# Redesigning a nanobody against a mycobacterial secreted protein

Our target is the large secreted protein from Mycobacteriaceae, possibly just one domain of it: MRTLLALTAAVLAVSTAPAASAETAVLPERPGGAGVVFTDNPAIVDPLPMRAESFSRVADDRAVAVHFTTGTPQCYGVHATVAETPETVTVDLRSGTLPEAVGQACILIAVAGTVDVPLQNPLGARQVLTAF

Our starting nanobody, numbered sequentially along the chain: QVQLVESGGGLVQAGGSLRLSCTASGRTSSIKAMAWFRQAPGKERDRVSAIDLSTGTTWYHDSVKGRFTISRDNAKNTVYLQMNSLKPEDTAVYYCAASTTSSLSSFPGPFYWGQGTQVTVSS

Predicted starting complex, target first:
């Protein structure tokens, strides 16, 4: 009974293999306004974790603009979720192939991208972290 | 889960050579392919070369074929880019990338990126 509950609590922090846990890092704040705008896409194929590079504040403080590098938006998309506490916002960013691009030849370049990620609460003074 | 560290960049005269290294650490068993990209100021970050880590199959951009060679040392989790007959247009920041897929005919994402190493070729 106790071992089952301990394992499920560890999954909120990661528990599926020897010492496999989600890593986080501080996501530095940088000026926005550059980069290709991506729209959040939960339907991307084969999504895998991607480390965000920076974030910017948005005007109403109820989202963060998250900056990254991935392939072109004609072939690739991103999906972002957040975990919020009173002290932190942790961004989980994934990248994958657009469903409509599966099996296509894609241009072999990487682009700087940005995606607006909504928050439940205003960002305020909270620290922003990236999962990867 | 994976960190990539590039080294070996520097300043070299046209016609010279450099060898770049990229060492992966962390959960490296999931990496199936590695690549070199380069980005000059104001330009896109283009793939220069790639290698499938299980088969050793390589890919080169036409602009570097015959001059650049990608190779691997799987025991050290390291790939190399030997760059010979360097030209001023090879000047760029060179980035190592690693992928959990092995397709070399596309841009295999998602990517882990290194921080980059500067290569400058003077005339």
């Amino acid at each position: 009974m106790r071992t089952l509950l301990a394992l499920t609590a560890a999954v909120l922090a990661v528990s599926t293999a020897p010492a496999a846990s989600a890593e986080t890092a501080v996501l530095p704040e940088r000026p926005g306004g550059a980069g290709v705008v991506f729209t959040d896409n939960p339907a991307i194929v084969d999504p895998l974790p991607m480390r965000a590079e920076s974030f910017s504040r948005v005007a109403d403080d109820r989202a963060v603009a998250v900056h990254f590098t991935t392939g072109t938006p004609q072939c690739y998309g991103v999906h972002a979720t957040v975990a919020e506490t009173p002290e932190t916002v942790t961004v989980d960013l994934r990248s994958g192939t657009l469903p409509e691009a599966v099996g296509q030849a894609c241009i072999l370049i990487a682009v700087a991208g940005t995606v607006d990620v909504p928050l439940q609460n205003p960002l305020g003074a909270r620290q922003v972290l990236t999962a990867f | 889960q994976v960190q990539l560290v590039e080294s070996g960049g520097g300043l070299v005269q046209a016609g010279g050579s450099l060898r770049l290294s990229c060492t992966a650490s962390g959960r490296t068993s999931s990496i199936k392919a590695m690549a070199w990209f380069r980005q000059a100021p104001g330009k896109e970050r283009d793939r220069v070369s790639a290698i499938d880590l299980s088969t050793g199959t390589t890919w080169y951009h036409d602009s570097v074929k015959g001059r650049f060679t990608i190779s691997r040392d799987n025991a050290k989790n390291t790939v190399y880019l030997q760059m010979n007959s360097l030209k001023p247009e090879d000047t760029a920041v060179y980035y190592c990338a690693a992928s959990t897929t092995s397709s070399l005919s596309s841009f295999p994402g998602p990517f882990y990126w290194g921080q980059g190493t500067q290569v400058t070729v003077s005339s």

Everything we say about binding comes from computation, and the structures, too, are predicted rather than measured.

## CDR3 and the surface around the target's Tyr76

We begin in the binder's CDR3 loop, changing serine 106 to asparagine and phenylalanine 107 to valine. The predicted effect is negative. Phe107 rests against the target's Tyr76 and hydrogen-bonds to it through the backbone, while Ser106 only grazes the target. Valine may be too short to replace that ring, but the variant has no reliable pose to inspect.

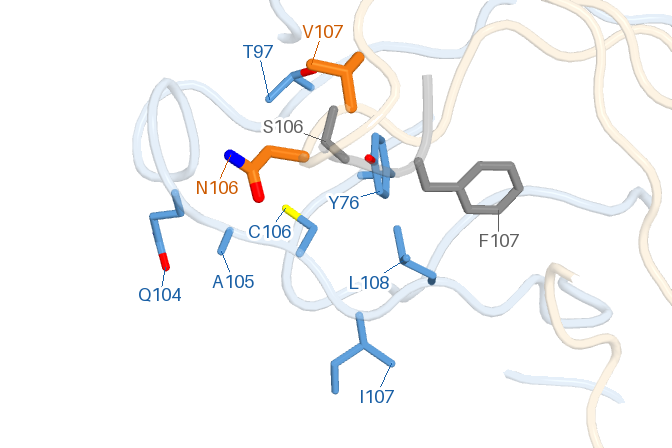
Serine 106 to asparagine and phenylalanine 107 to valine near the target's Tyr76 and Leu108, with old side chains gray, new ones orange and the target blue. Dashes in these pictures mark polar contacts in a single prediction; some don't hold up in repeat predictions, and the text doesn't count them.

Round two returns to the start and changes serine 106 to asparagine, phenylalanine 107 to asparagine and proline 110 to leucine. This is predicted to boost binding greatly. The pose shifts. Asn107 still lies against the target's Tyr76, and its amide offers polar bonding that a phenyl ring cannot, consistent with a new hydrogen bond to Ser95. The binder's Asn106 now leans on the target's Leu108 and bonds to Tyr76 through its backbone, while Leu110 inherits proline's contact with Leu48. The binder's Pro108 and Tyr112 also gain contacts. No single mutation can claim the credit, and we carry all three forward.

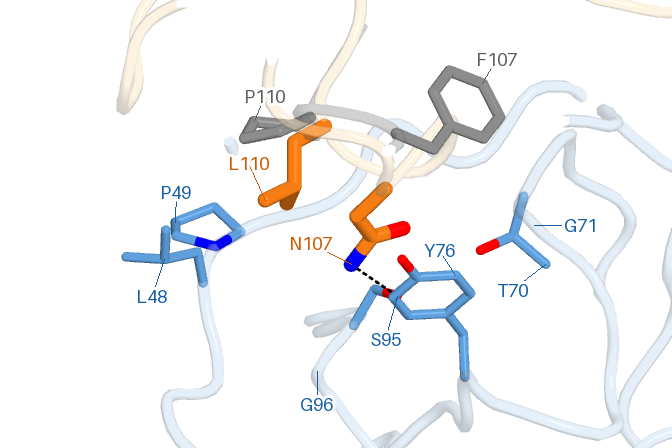
Phenylalanine 107 to asparagine and proline 110 to leucine, with the target's Leu48, Tyr76 and Ser95.

Next come asparagine 107 to isoleucine and proline 108 to tyrosine, which are predicted to be tolerated, with little net change. Ile107 trades the bond to the target's Ser95 for broader nonpolar packing, and Tyr108 turns from proline's partners, Thr70, Gly71 and Ala110, toward Leu48 and Tyr76. The binder's Arg27 gains a salt bridge to the target's Glu23, but its Leu110 and Tyr112 lose contacts. Gains and losses seem to cancel, so we keep the round-two design.

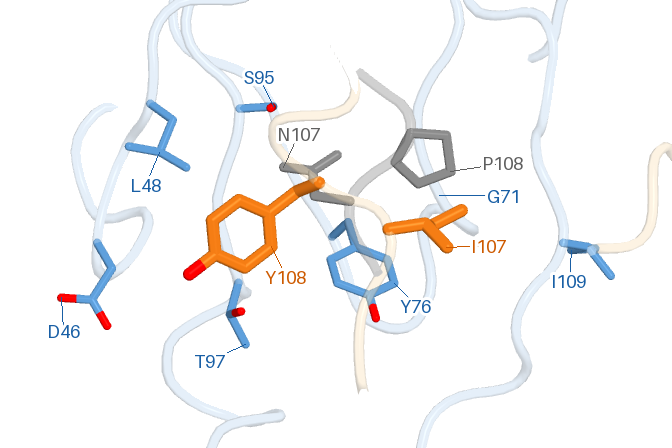
Asparagine 107 to isoleucine and proline 108 to tyrosine, with the target's Leu48, Tyr76 and Ser95.

In round four, proline 108 to glutamate and tyrosine 112 to lysine are predicted to diminish binding sharply. No credible pose emerges. Glutamate may fit poorly in proline's uncharged niche, and lysine could be repelled by the target's Arg51, where the tyrosine ring rests.

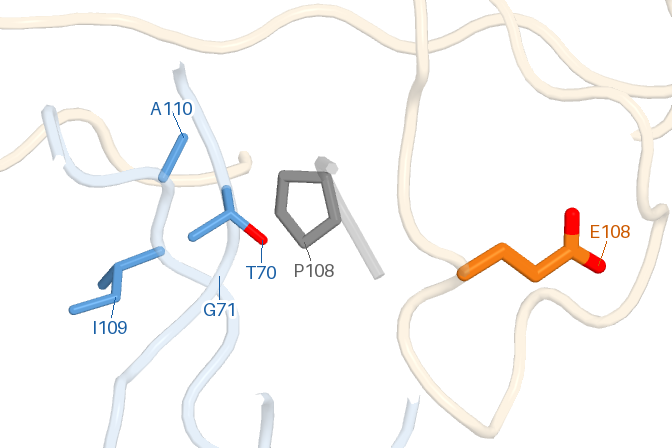
Proline 108 to glutamate, with the target's Thr70, Gly71 and Ala110.

## Along CDR3 and into CDR2

Round five makes one mutation, threonine 100 to leucine, near the start of CDR3. It is predicted to be advantageous. Neither residue touches the target consistently in this pose, so the contacts do not explain the gain. Leu100 joins the best design so far.

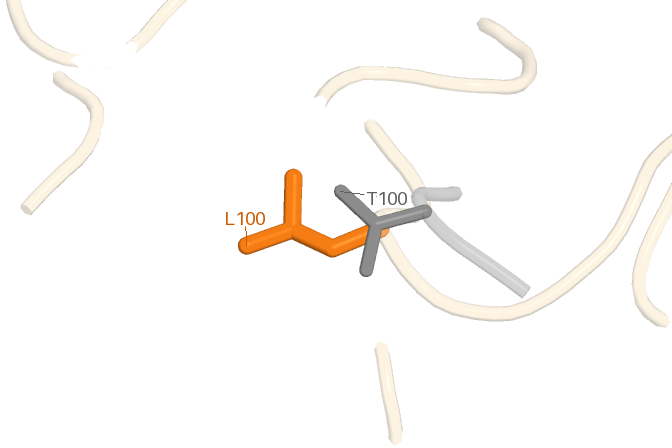
Threonine 100 to leucine, with no target residue close enough to draw.

Now we try asparagine 107 to threonine, glycine 109 to arginine and leucine 110 to tryptophan. The predicted effect is strongly negative, and the pose becomes uncertain. Gly109 skims the target near Met50, Arg51 and Thr70, where arginine may find little room and a like charge. The bond to the target's Ser95 and the packing on Leu48 are also at risk.

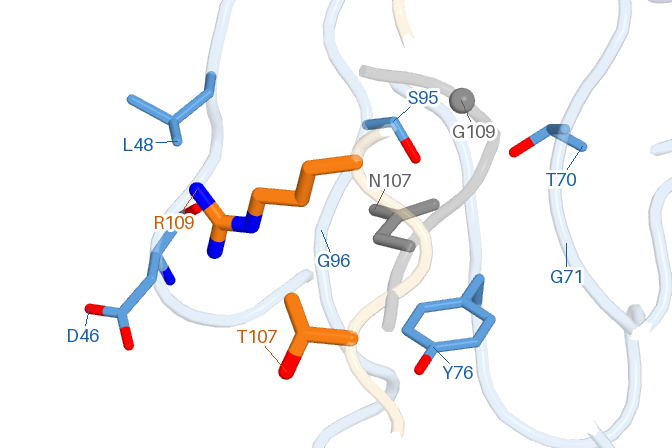
Asparagine 107 to threonine and glycine 109 to arginine, with the target's Thr70, Tyr76 and Ser95.

Round seven combines tryptophan 59 to leucine, in CDR2, with glycine 109 to leucine and tyrosine 112 to threonine. The set is predicted to be very damaging. We have no dependable pose, but it removes the aromatic rings covering the target's Leu108 and Arg51, and again puts bulk where glycine may be needed.

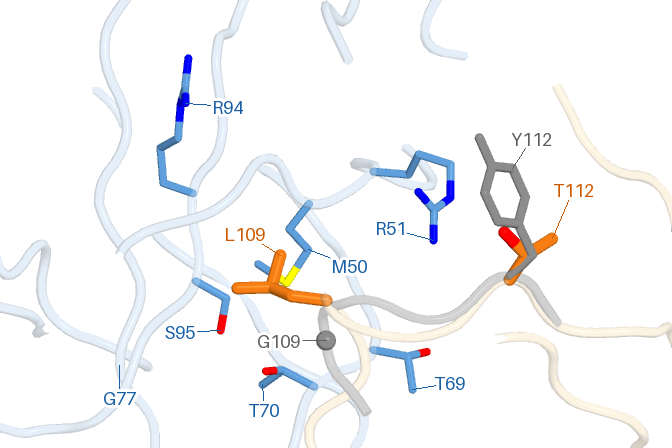
Glycine 109 to leucine and tyrosine 112 to threonine, with the target's Met50, Arg51 and Thr69.

## CDR3 beside the target's Gly71 and Arg51

Asparagine 106 to serine, asparagine 107 to threonine and proline 108 to alanine are together predicted to diminish binding severely. The complex cannot be placed with confidence. Shorter side chains may fail to reach the target's Leu108 and Ser95, though we cannot separate the three effects.

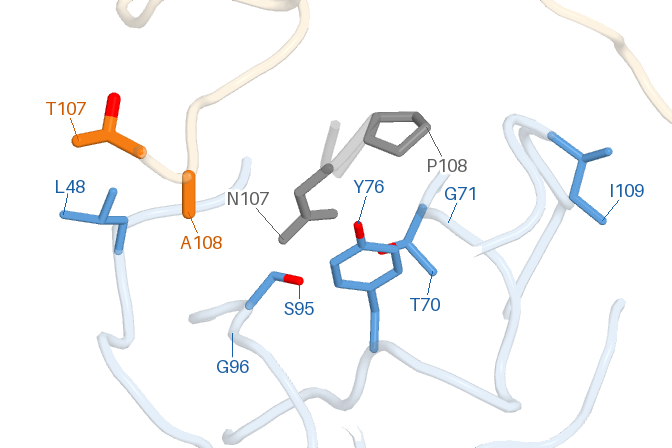
Asparagine 107 to threonine and proline 108 to alanine, with the target's Gly71, Tyr76 and Ser95.

For asparagine 106 to aspartate with proline 108 to isoleucine, the predicted effect is strongly negative, with no settled pose. Aspartate brings a charge beside the target's hydrophobic Leu108, and branched isoleucine may not suit proline's place against Gly71.

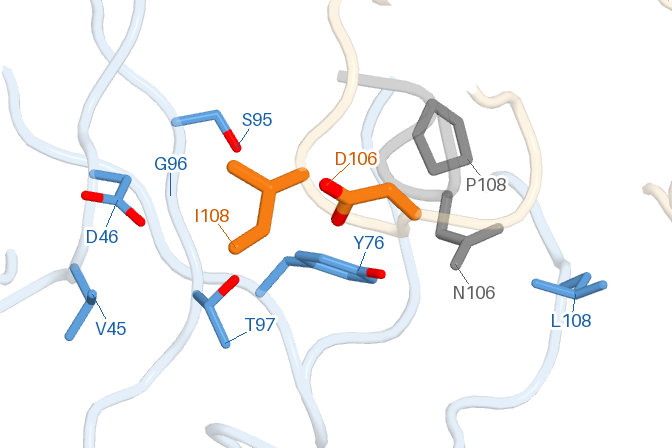
Asparagine 106 to aspartate and proline 108 to isoleucine, with the target's Tyr76, Ser95 and Leu108.

Round ten pairs proline 108 to alanine with phenylalanine 111 to valine, and is predicted to be highly damaging. Beforehand, Pro108 nestles against the target's Thr70, Gly71 and Ala110, and the backbone of Phe111 bonds to Arg51. Afterward, no pose is trustworthy enough to show what survives.

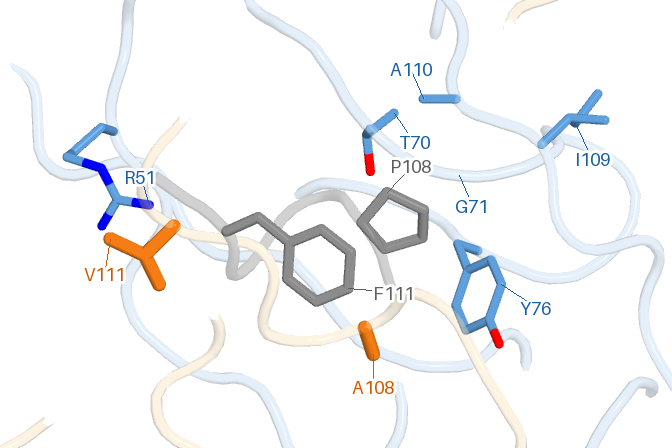
Proline 108 to alanine and phenylalanine 111 to valine, with the target's Arg51, Thr70 and Gly71.

Round eleven pairs proline 108 to alanine with phenylalanine 111 to alanine, and is predicted to boost binding substantially. The pose shifts again. Ala108 merely brushes the target's Tyr76, while Ala111 bonds backbone to backbone with Arg51. The binder's Gln1, Val2 and Leu100 engage the target's Glu23, Arg51 and Leu48, respectively, although Asn107 lets go of Ser95 and Leu110 leaves Leu48.

Only position 111 separates this variant from the previous one, so in this setting alanine is clearly favored over valine. Perhaps valine's branching, close to the main chain, obstructs the backbone pairing. We keep both alanines in the best design so far.

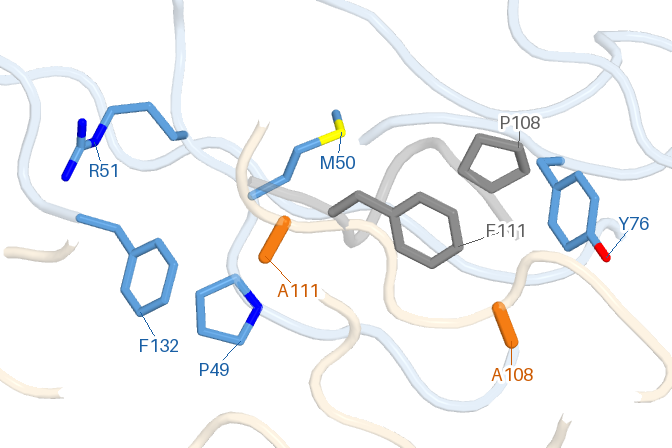
Proline 108 to alanine and phenylalanine 111 to alanine, with the target's Met50, Arg51 and Tyr76.

## The target's Leu48 patch and the Tyr76 surface

We turn to leucine 100 to aspartate and threonine 101 to serine, both in CDR3. They are predicted to diminish binding markedly, leaving no convincing pose. Leu100 now sits against the target's Leu48, Pro49 and Phe132, an oily patch that probably disfavors a carboxylate. Thr101 has only a glancing contact to lose.

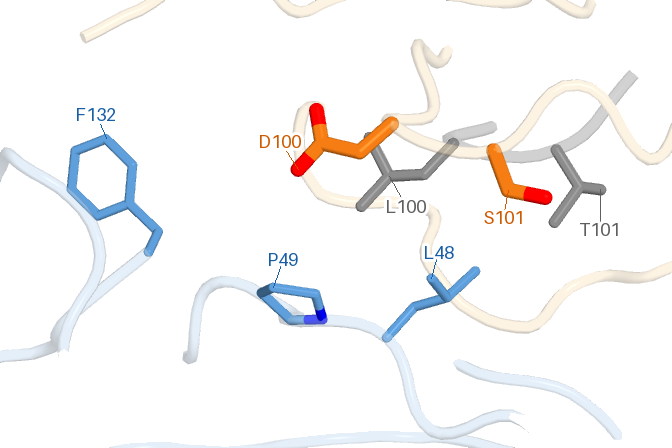
Leucine 100 to aspartate and threonine 101 to serine, with the target's Leu48, Pro49 and Phe132.

Leucine 100 to methionine, serine 105 to threonine and leucine 110 to phenylalanine are predicted to be very damaging. These are conservative swaps, and the binder's Ser105 and Leu110 hardly meet the target. With no reliable pose, the contacts leave so large a loss unexplained.

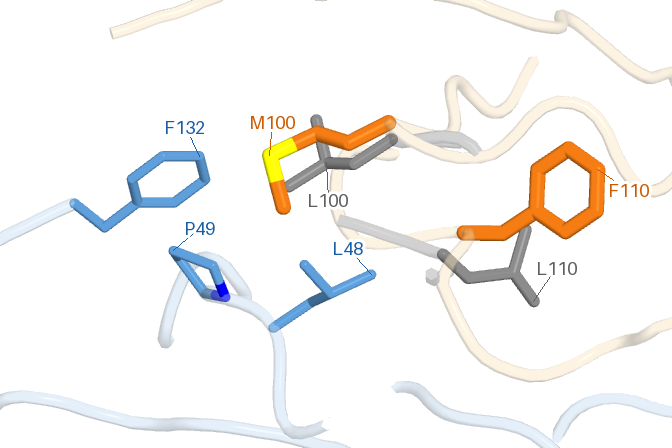
Leucine 100 to methionine and leucine 110 to phenylalanine, with the target's Leu48, Pro49 and Phe132.

Round fourteen brings leucine 100 to arginine, asparagine 107 to methionine and leucine 110 to alanine. The predicted effect is strongly negative. Charged Arg100 only skirts the patch that leucine covers. Met107 gives up asparagine's hydrogen bonds to the target's Tyr76 and Ile109, and Ala110 on the binder makes no steady contact. The binder's Val2, Ala111 and Tyr112 all release the target's Arg51, suggesting that the disruption spreads.

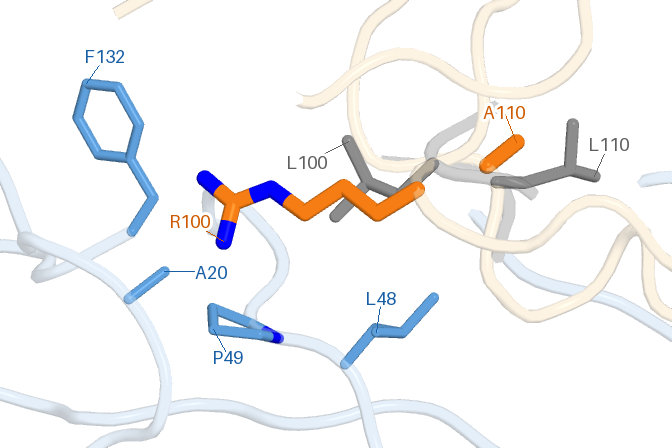
Leucine 100 to arginine and leucine 110 to alanine, with the target's Leu48, Pro49 and Phe132.

With serine 105 to alanine, asparagine 107 to glycine and alanine 108 to isoleucine, binding is predicted to diminish greatly, and no clear pose forms. Ser105 and Ala108 touch the target only lightly. Glycine, however, removes the side chain lying against the target's Tyr76 and Leu108 and may loosen the loop.

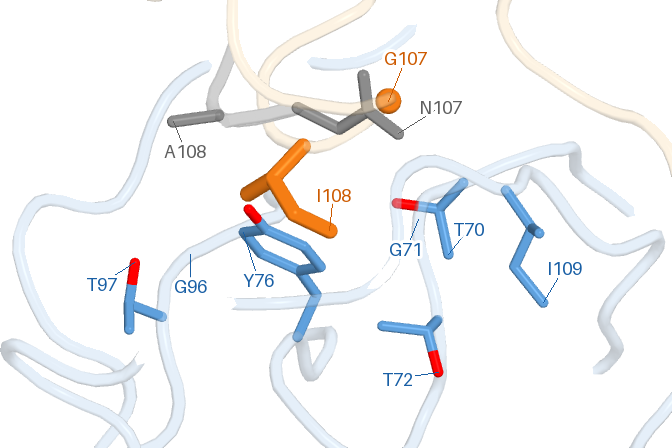
Asparagine 107 to glycine and alanine 108 to isoleucine, with the target's Gly71, Tyr76 and Ile109.

Round sixteen tries leucine 100 to threonine, asparagine 106 to threonine and tyrosine 112 to tryptophan. These are predicted to be severely damaging. The smaller Thr100 scarcely reaches the target's Leu48 and Pro49, and position 106 stays marginal. Trp112 keeps tyrosine's contact with the target's Phe132 but not with Arg51. The binder's Val2 and Trp113 also lose their hydrogen bonds to the target's Arg51 and Thr69, and new packing by Thr101 and Asn107 apparently cannot compensate.

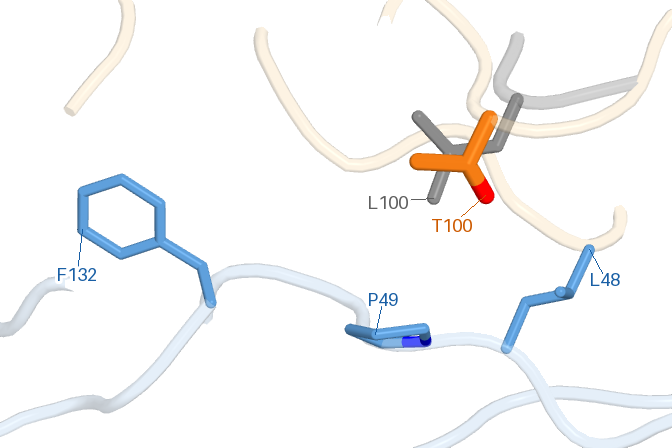
Leucine 100 to threonine, with the target's Leu48, Pro49 and Phe132.

## What this target wants

The best design overall comes from round eleven and is predicted to bind far better than the start: QVQLVESGGGLVQAGGSLRLSCTASGRTSSIKAMAWFRQAPGKERDRVSAIDLSTGTTWYHDSVKGRFTISRDNAKNTVYLQMNSLKPEDTAVYYCAASLTSSLSNNAGLAYWGQGTQVTVSS

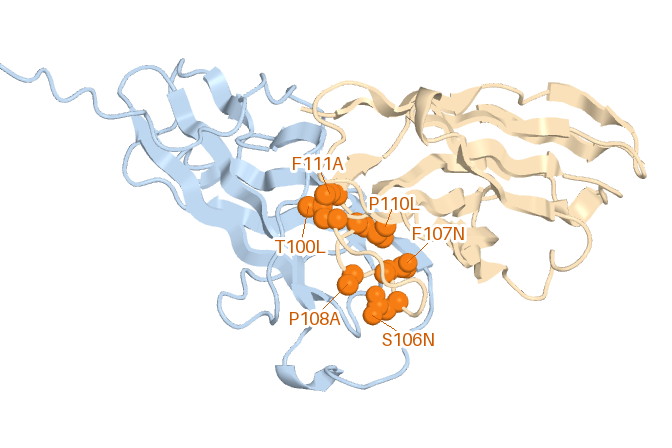
The final complex, with the target pale blue, the binder pale orange and the side chains that differ from the start as orange spheres.

The predictions favor a nanobody that grips with both its framework and its loops. From start to finish, the backbones of the binder's Arg45 and Arg47 pair with the target's Ala110 and Leu108. The binder's Phe37, Glu44, Trp59 and Trp113 pack around that same stretch, and of these only Trp59 is ever mutated.

In CDR3, the predictions favor leucine at 100 for the target's Leu48, Pro49 and Phe132 patch, and asparagine at 107 to pack on Tyr76 and bond to the Ile109 backbone. They favor alanines together at 108 and 111, with the backbone of 111 meeting the target's Arg51, and tyrosine at 112 against Arg51 and Phe132. Asn106 and Leu110 remain, but make only light contact.

They disfavor charge at binder position 100, bulk in place of Gly109, valine at 111 and changes that release the target's Arg51. Most of these warnings come from combined mutations, so they are leads to test one at a time.